Interviewer: An arginine on one helix of the target, a BlaI/MecI/CopY family transcriptional regulator from Parvularcula, hydrogen-bonds to both a side chain and the backbone of our nanobody's CDR3.

The target is: MQSDPSETELRLLKVLWPEGRLSAREIHDAAAVDTGWSFSTTRKTLERMEAKGLIAAEPLHGIKTFVPLRSKLDVVGGLVTRFARNVLDLDGPLPAAAFTGSRLLDEGEAEELEQLLRDLSEGEGDA

The starting nanobody is: DVQLQESGGGSVQAGGSLTLSCTASGLVFSWVTMGWYRQAPGKERELIATISFRGETYYKDSVQGRFIITRDNTGDNTKSTVTLQMNRLKPEDTAVYYCNTYSLLTSEYTWGQGTRVTVSS

Predicted starting complex, target first:
């Protein structure tokens, strides 16, 4: 089973990553501006994300809350790696400049992503 | 190929401690989150702890404060070792424990073969 988030699931991860832990209601309220979803749709999406290993559910003070199990760099690094290799046929790294203007990645994260892609490129070449 | 090797399982009396170890060999595991899951007989596999490449940890509520996950990424991106120190063990902790990691290339989890932990009263 593929563990990559769908576009919908990624929207919910983007809500979770800055906060670290939120209830289903809090996630829904933060995402509803963009999605227009019912609460039931948000709950079903969270269930799929838990099944994929993207988030974990834990009670806090009697309320079910969710935490991300995959970091932003885990998720984005995997997506970018596969895009570069499978869509662009790139064997080399993408520079940090490729991520300029991102509202998701700060400069430090873009540099870390560049280093990750370089390490994967050099590791495969040496292997 | 990616290979995961767990060790450290065994039998212990309630209140005792065990240390599990998992070594990932292959491509660039120093960049991914690694985790420990467990499966008791007749139950679904459940996540118990994770650790990111930066050392950020998550613990399932039932093990928080008793289990400690740590990670050694000493500059080598071909191997990564994750350790689970399990303290104040309870019979409810009896299970097969699996480590896992995520593949940046395939978007799939890779699992170890598991190590059995038995906690007797």
């Amino acid at each position: 089973m593929q563990s990559d988030p769908s576009e919908t699931e990624l929207r919910l991860l983007k809500v979770l990553w800055p906060e670290g832990r939120l209830s289903a209601r809090e996630i829904h309220d933060a995402a509803a501006v963009d999605t227009g979803w019912s609460f039931s749709t948000t709950r079903k999406t969270l269930e799929r994300m838990e099944a994929k290993g993207l988030i974990a559910a834990e009670p806090l003070h009697g309320i079910k809350t969710f935490v991300p199990l995959r970091s932003k760099l885990d998720v984005v690094g995997g997506l970018v790696t596969r895009f570069a290799r499978n869509v662009l046929d790139l064997d080399g790294p993408l520079p940090a400049a490729a991520f300029t203007g991102s509202r998701l990645l700060d400069e430090g994260e873009a540099e870390e992503l560049e280093q990750l892609l370089r390490d994967l490129s050099e590791g495969e070449g040496d292997a | 190929d990616v290979q995961l090797q767990e060790s450290g399982g065994g039998s212990v009396q309630a209140g005792g401690s065990l240390t599990l170890s998992c070594t990932a060999s292959g491509l660039v595991f120093s960049w991914v989150t690694m985790g420990w899951y467990r499966q008791a007989p007749g139950k679904e596999r459940e996540l118990i702890a994770t650790i990111s490449f930066r050392g950020e940890t998550y613990y399932k509520d039932s093990v928080q404060g008793r289990f400690i996950i740590t990670r050694d990424n000493t500059g080598d991106n071909t191997k990564s070792t994750v350790t689970l120190q399990m303290n104040r063990l309870k019979p409810e902790d009896t299970a097969v424990y699996y480590c896992n990691t995520y593949s940046l290339l395939t978007s799939e989890y890779t699992w170890g073969q598991g190590t059995r932990v038995t906690v007797s009263s």

How are edits to the nanobody judged?

Designer: Structures and binding effects alike are computed, not measured. Numbering is sequential along each chain, with no antibody scheme.

Interviewer: Does Val28 to Ala with Tyr58 to Phe retain, exceed or fall short of the starting binding?

Designer: It exceeds it in the prediction, and becomes the reference that further edits build on. In CDR1, Ala28 keeps target Leu120 but leaves Asp119. In CDR2, Phe58 loses a hydrogen bond to target Glu58 yet keeps its packing, so the hydroxyl seems dispensable. Neither edit can be credited alone.

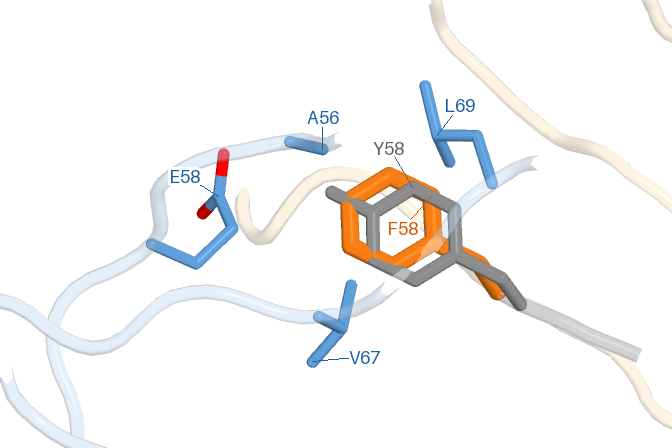
Tyr58 to Phe, old side chain gray and new orange, with target Ala56, Glu58, Val67 and Leu69 in blue. Dashes in these pictures mark polar contacts in a single prediction; the text goes by what most predictions agree on, which may be fewer bonds.

Interviewer: Is Tyr102 to Trp with Tyr109 to Gly worth pursuing?

Designer: No, predicted binding is far worse, with no reliable pose. In the reference CDR3, Tyr102 hydrogen-bonds to target Asp4, Arg70 and Arg82, and Tyr109 to the backbone of target Lys52 and Gly53. Added bulk or lost bonds could be responsible.

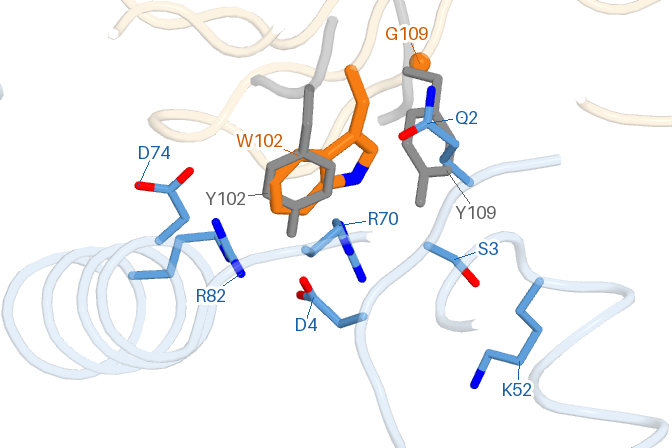
Tyr102 to Trp and Tyr109 to Gly, with target Asp4, Lys52, Arg70 and Arg82.

Interviewer: Does Leu27 to Ile with Tyr109 to Arg hold the target more firmly?

Designer: No, far less firmly in the model, which cannot place the binder confidently. Leu27 lay against target Gly123, and Tyr109 against target Ser3. A positive charge may sit badly near target Lys52, though the edits are not separated.

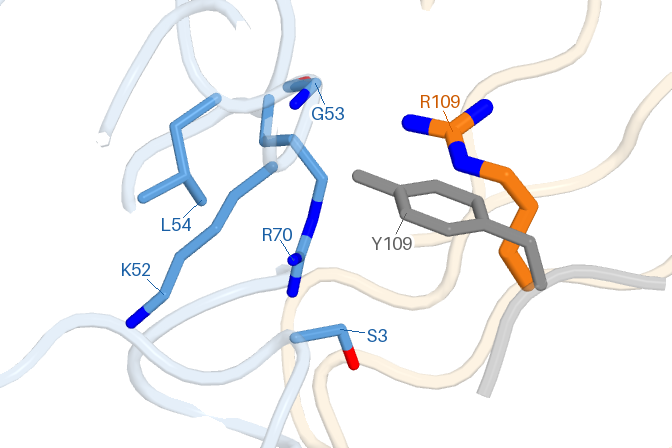
Tyr109 to Arg, overlaid on the reference pose, with target Ser3, Lys52 and Gly53.

Interviewer: Is binding gained or reduced with Glu108 to Leu?

Designer: Neither; predicted binding is about unchanged, and the reference stays. Both side chains only graze the target's N-terminal end, which may explain the indifference.

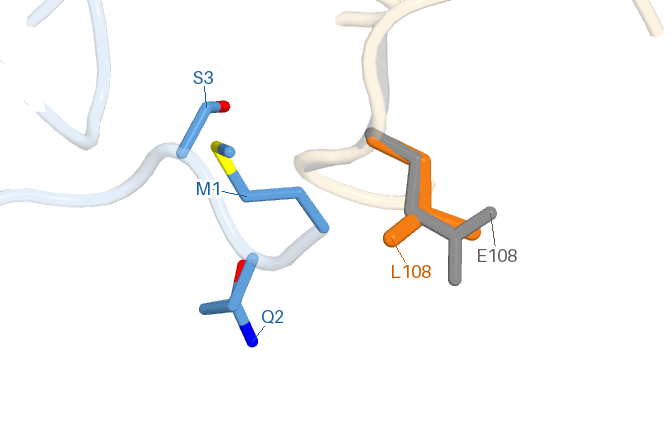
Glu108 to Leu, with target Met1, Gln2 and Ser3.

Interviewer: Does Ser103 to Gly with Ser107 to Ile bind better?

Designer: No, it is predicted to bind far worse. Gly103 gives up a faint contact with target Arg82. Ile107 rests on target Asp4 and Arg82 but loses the backbone hydrogen bond to Ser3. Binder Tyr102 also loses its bonds to both target arginines, suggesting a disturbed polar network.

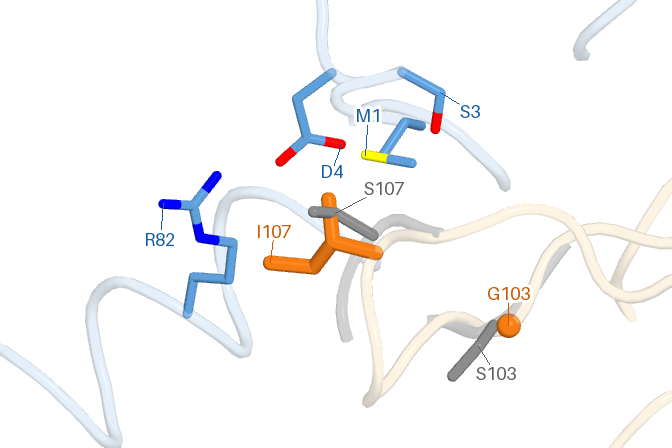
Ser103 to Gly and Ser107 to Ile, with target Ser3, Asp4 and Arg82.

Interviewer: If we change Ser103 to Asp, do we lose affinity?

Designer: Yes, predicted affinity falls sharply, and no dependable pose emerges. Ser103 only brushed target Arg82, so its contacts don't explain this.

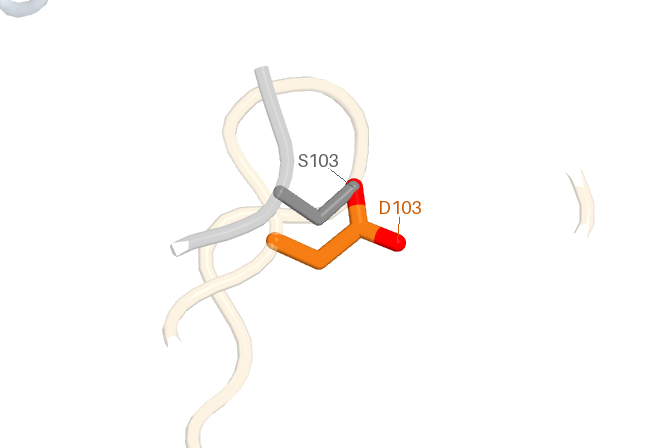
Ser103 to Asp, with no target residue close enough to draw.

Interviewer: Does Arg54 to Glu match, exceed or fall short of the reference?

Designer: It falls far short in predicted binding, and its placement is uncertain. Arg54, in CDR2, formed a salt bridge with target Glu112, and reversing the charge probably turns attraction into repulsion.

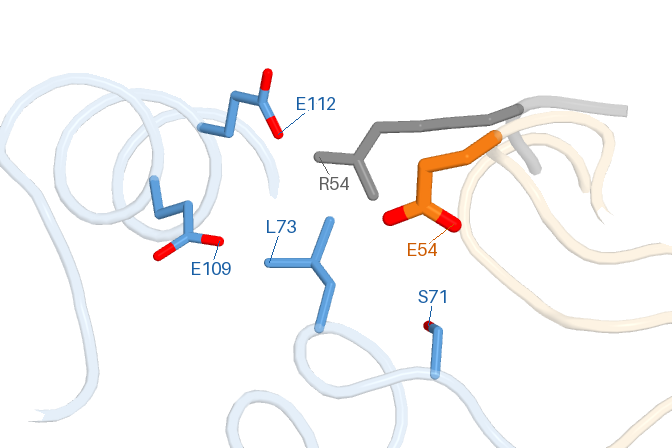
Arg54 to Glu, with target Leu73, Glu109 and Glu112.

Interviewer: Is Tyr102 to Ala with Ser107 to Gly worth pursuing?

Designer: Yes, it is predicted to bind better and becomes the reference. Ala102 gives up tyrosine's hydrogen bonds, but Gly107 pairs backbone to backbone with target Ser3. The backbones of binder Ser103 and Tyr109 gain bonds to target Arg82 and Met1, respectively. Together, the smaller residues may let CDR3 settle closer.

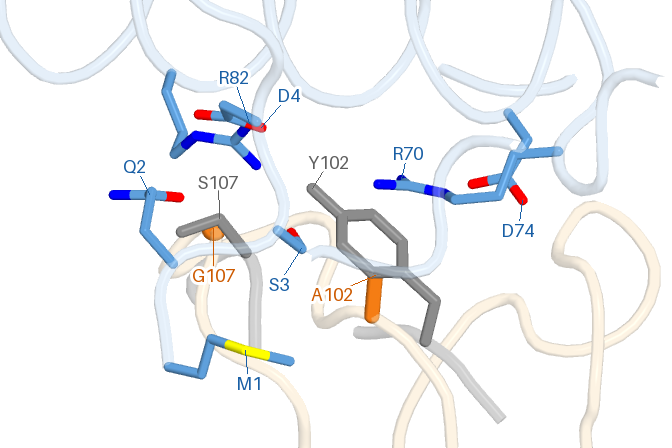
Tyr102 to Ala and Ser107 to Gly, with target Met1, Ser3, Arg70 and Arg82.

Interviewer: Is the target held more firmly with Gly107 to His and Tyr109 to Ser?

Designer: No, far less firmly by prediction, without a trustworthy pose. Serine probably cannot replace the ring lying against target Met1, Ser3 and Lys52, and histidine may disturb the backbone pairing.

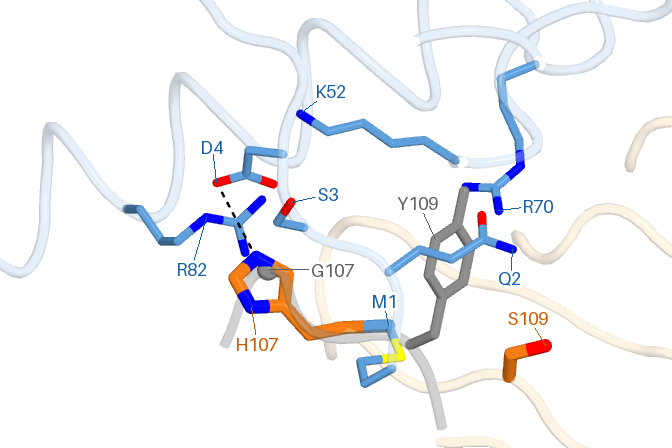
Gly107 to His and Tyr109 to Ser, with target Met1, Ser3 and Lys52.

Interviewer: Is binding gained or reduced with Thr50 to Leu and Phe58 to Tyr?

Designer: Greatly reduced, in the model. In CDR2, Leu50 presses on target Leu69, which threonine hardly reached, and Tyr58 keeps phenylalanine's partners. Binder Phe53 and Leu105 lose target Ser71 and Leu120, respectively, but that scarcely explains so large a drop.

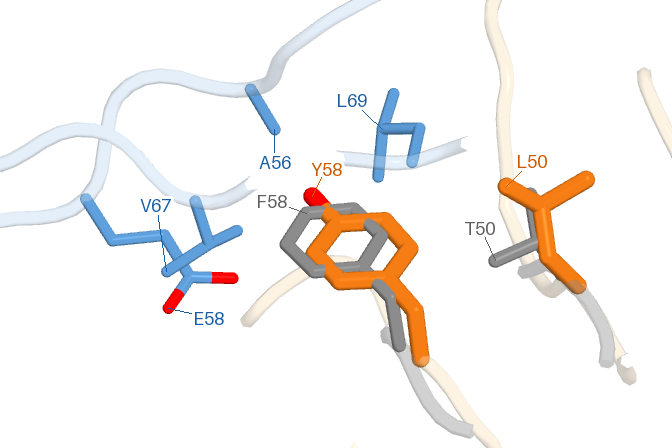
Thr50 to Leu and Phe58 to Tyr, with target Ala56, Val67 and Leu69.

Interviewer: Does Leu104 to Tyr with Gly107 to Tyr improve binding?

Designer: No, computed binding is far worse, and the pose is unresolved. Leu104 nestled against target Leu116 and Leu120, while Gly107 ran alongside target Ser3. Two large rings may not fit those spaces.

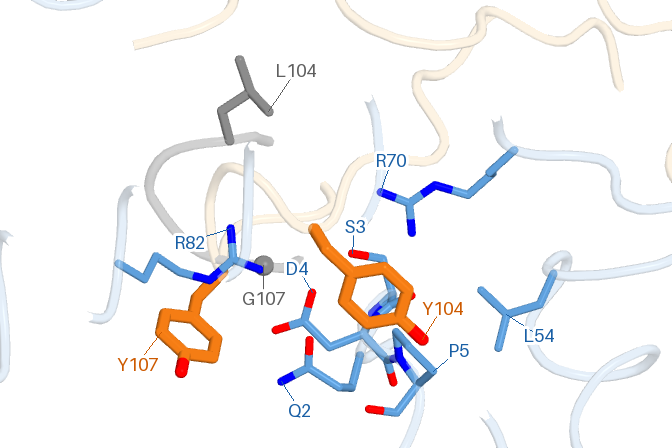
Leu104 to Tyr and Gly107 to Tyr, overlaid on the reference pose, with target Ser3, Arg70 and Arg82.

Interviewer: Do Leu27 to Gln and Phe53 to Pro cost affinity?

Designer: Yes, predicted affinity falls. Leu27 touched target Leu120, and Phe53 covered target Ser71 and Leu73. Neither replacement keeps a lasting contact, so lost hydrophobic packing is a plausible cause.

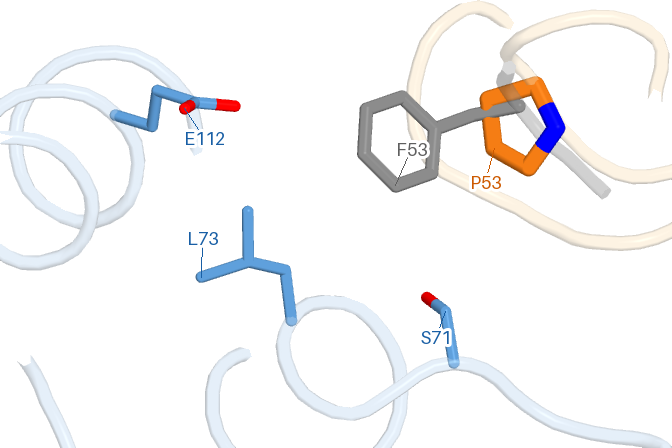
Phe53 to Pro, with target Ser71, Leu73 and Glu112.

Interviewer: On the present reference, does Glu108 to Leu retain binding, exceed it or fall short?

Designer: It now falls far short in the prediction, with no convincing pose. Here Glu108 hydrogen-bonds to the backbone of target Met1, which leucine's side chain cannot do. That bond was absent earlier, perhaps explaining why the same edit was neutral then.

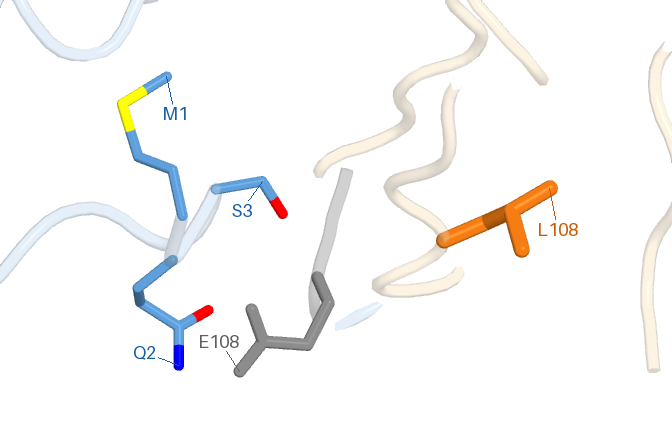
Glu108 to Leu, overlaid on the reference pose, with target Met1, Gln2 and Ser3.

Interviewer: Is Phe29 to Val worth pursuing?

Designer: Yes, modelled binding improves, making this design the reference. Neither residue at this CDR1 position steadily touches the target, so contacts leave the gain unexplained.

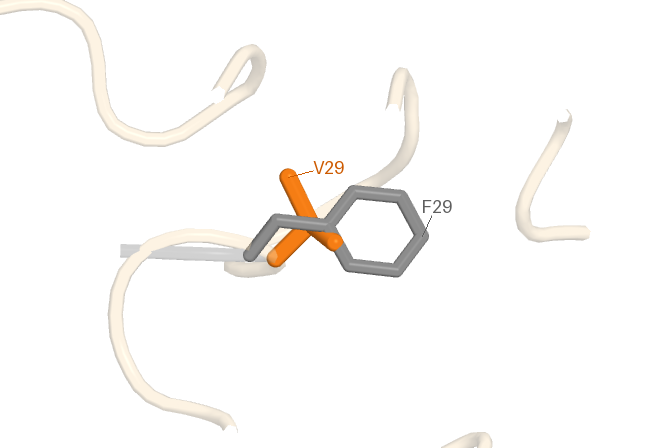
Phe29 to Val, with no target residue near enough to show.

Interviewer: Does Thr33 to Ile with Gly107 to Asn give a firmer hold?

Designer: No, the predicted hold is far weaker, and the pose shifts. In CDR1, Ile33 trades hydrogen bonds to target Asp74 for packing against Leu69 and Arg70, while Asn107 loses the pairing with target Ser3. Either loss could matter.

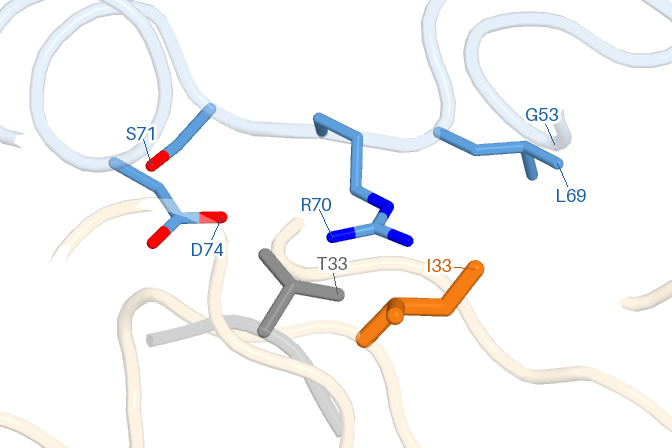
Thr33 to Ile, with target Leu69, Arg70 and Asp74.

Interviewer: Is binding gained or reduced with Gly107 to Ser?

Designer: Neither; it is computed to be about the same, so the reference keeps glycine. Serine preserves the pairing with target Ser3 and adds a bond to Gln2, suggesting glycine itself is not essential.

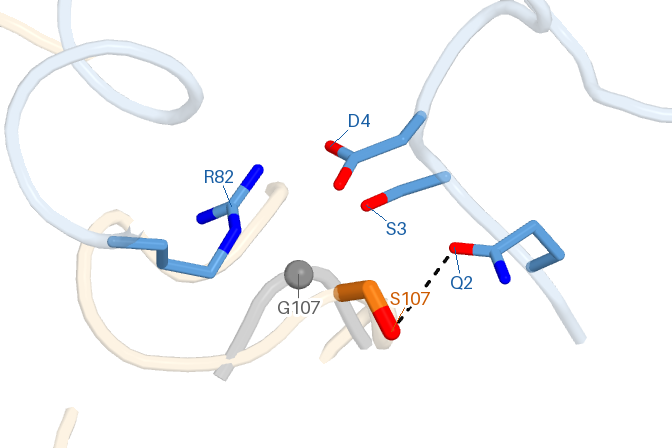
Gly107 to Ser, with target Gln2, Ser3 and Arg82.

Interviewer: Does Val32 to Tyr with Leu104 to Asp bind better?

Designer: No, far worse by prediction, with no credible pose. Tyrosine may crowd target Asp74, where Val32 rested, and aspartate would bring charge against target Leu116 and Leu120.

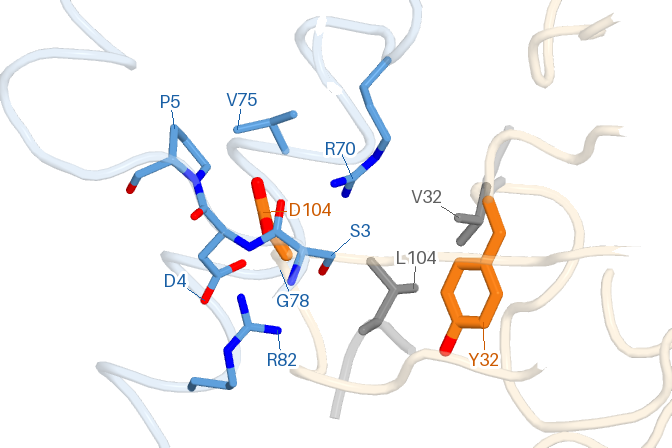
Val32 to Tyr and Leu104 to Asp, overlaid on the reference pose, with target Val75, Gly78 and Arg82.

Interviewer: If we change Gly107 to Met, do we lose affinity?

Designer: Yes, expected affinity falls. Methionine packs widely, reaching target Pro5, Arg70 and Arg82, but the pairing with Ser3 disappears, as do binder Thr33's bonds to target Asp74. Extra packing apparently does not compensate.

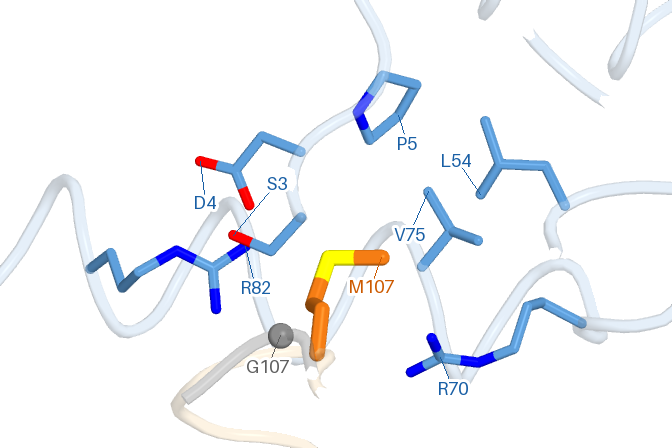
Gly107 to Met, with the reference binder overlaid on the new pose, beside target Ser3, Pro5, Arg70 and Arg82.

Interviewer: Which design is best overall?

Designer: The one carrying Val28 to Ala, Phe29 to Val, Tyr58 to Phe, Tyr102 to Ala and Ser107 to Gly. It is predicted to bind far better than the start, with a confidently modelled interface.

Its sequence is: DVQLQESGGGSVQAGGSLTLSCTASGLAVSWVTMGWYRQAPGKERELIATISFRGETFYKDSVQGRFIITRDNTGDNTKSTVTLQMNRLKPEDTAVYYCNTASLLTGEYTWGQGTRVTVSS

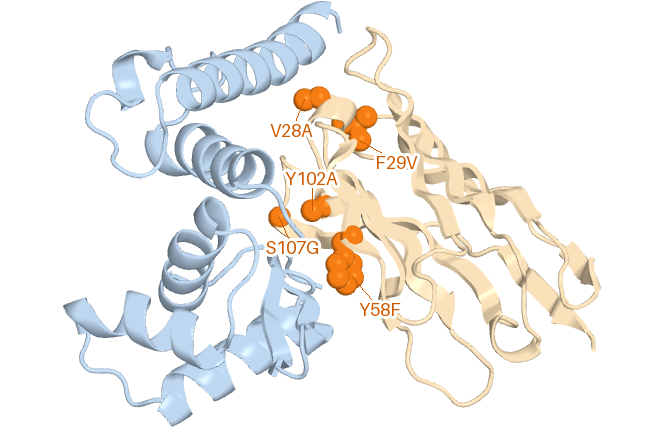
The whole final complex, target pale blue and binder pale orange, with side chains that differ from the start as orange spheres.

Interviewer: What does this target want from a binder?

Designer: The predictions favor a CDR3 whose backbone reaches target Met1, Ser3 and Arg82, with alanine at 102, serine at 103, glycine or serine at 107, glutamate at 108 and tyrosine at 109.

They favor hydrophobic side chains on the target's nonpolar patches: binder Leu27 and Leu104 at target Leu120, Phe53 at target Leu73, and Phe58 at target Val67 and Leu69. Binder Trp31 also makes broad contact, though no edit tests it. The target's acids suit polar partners, with binder Thr33 on Asp74 and binder Arg54 on Glu112.

They disfavor acids at binder positions 54 and 103, and bulk at 107. Replacing Thr33, Phe53, Leu104 or Tyr109 also looks risky, though that evidence comes only from paired edits.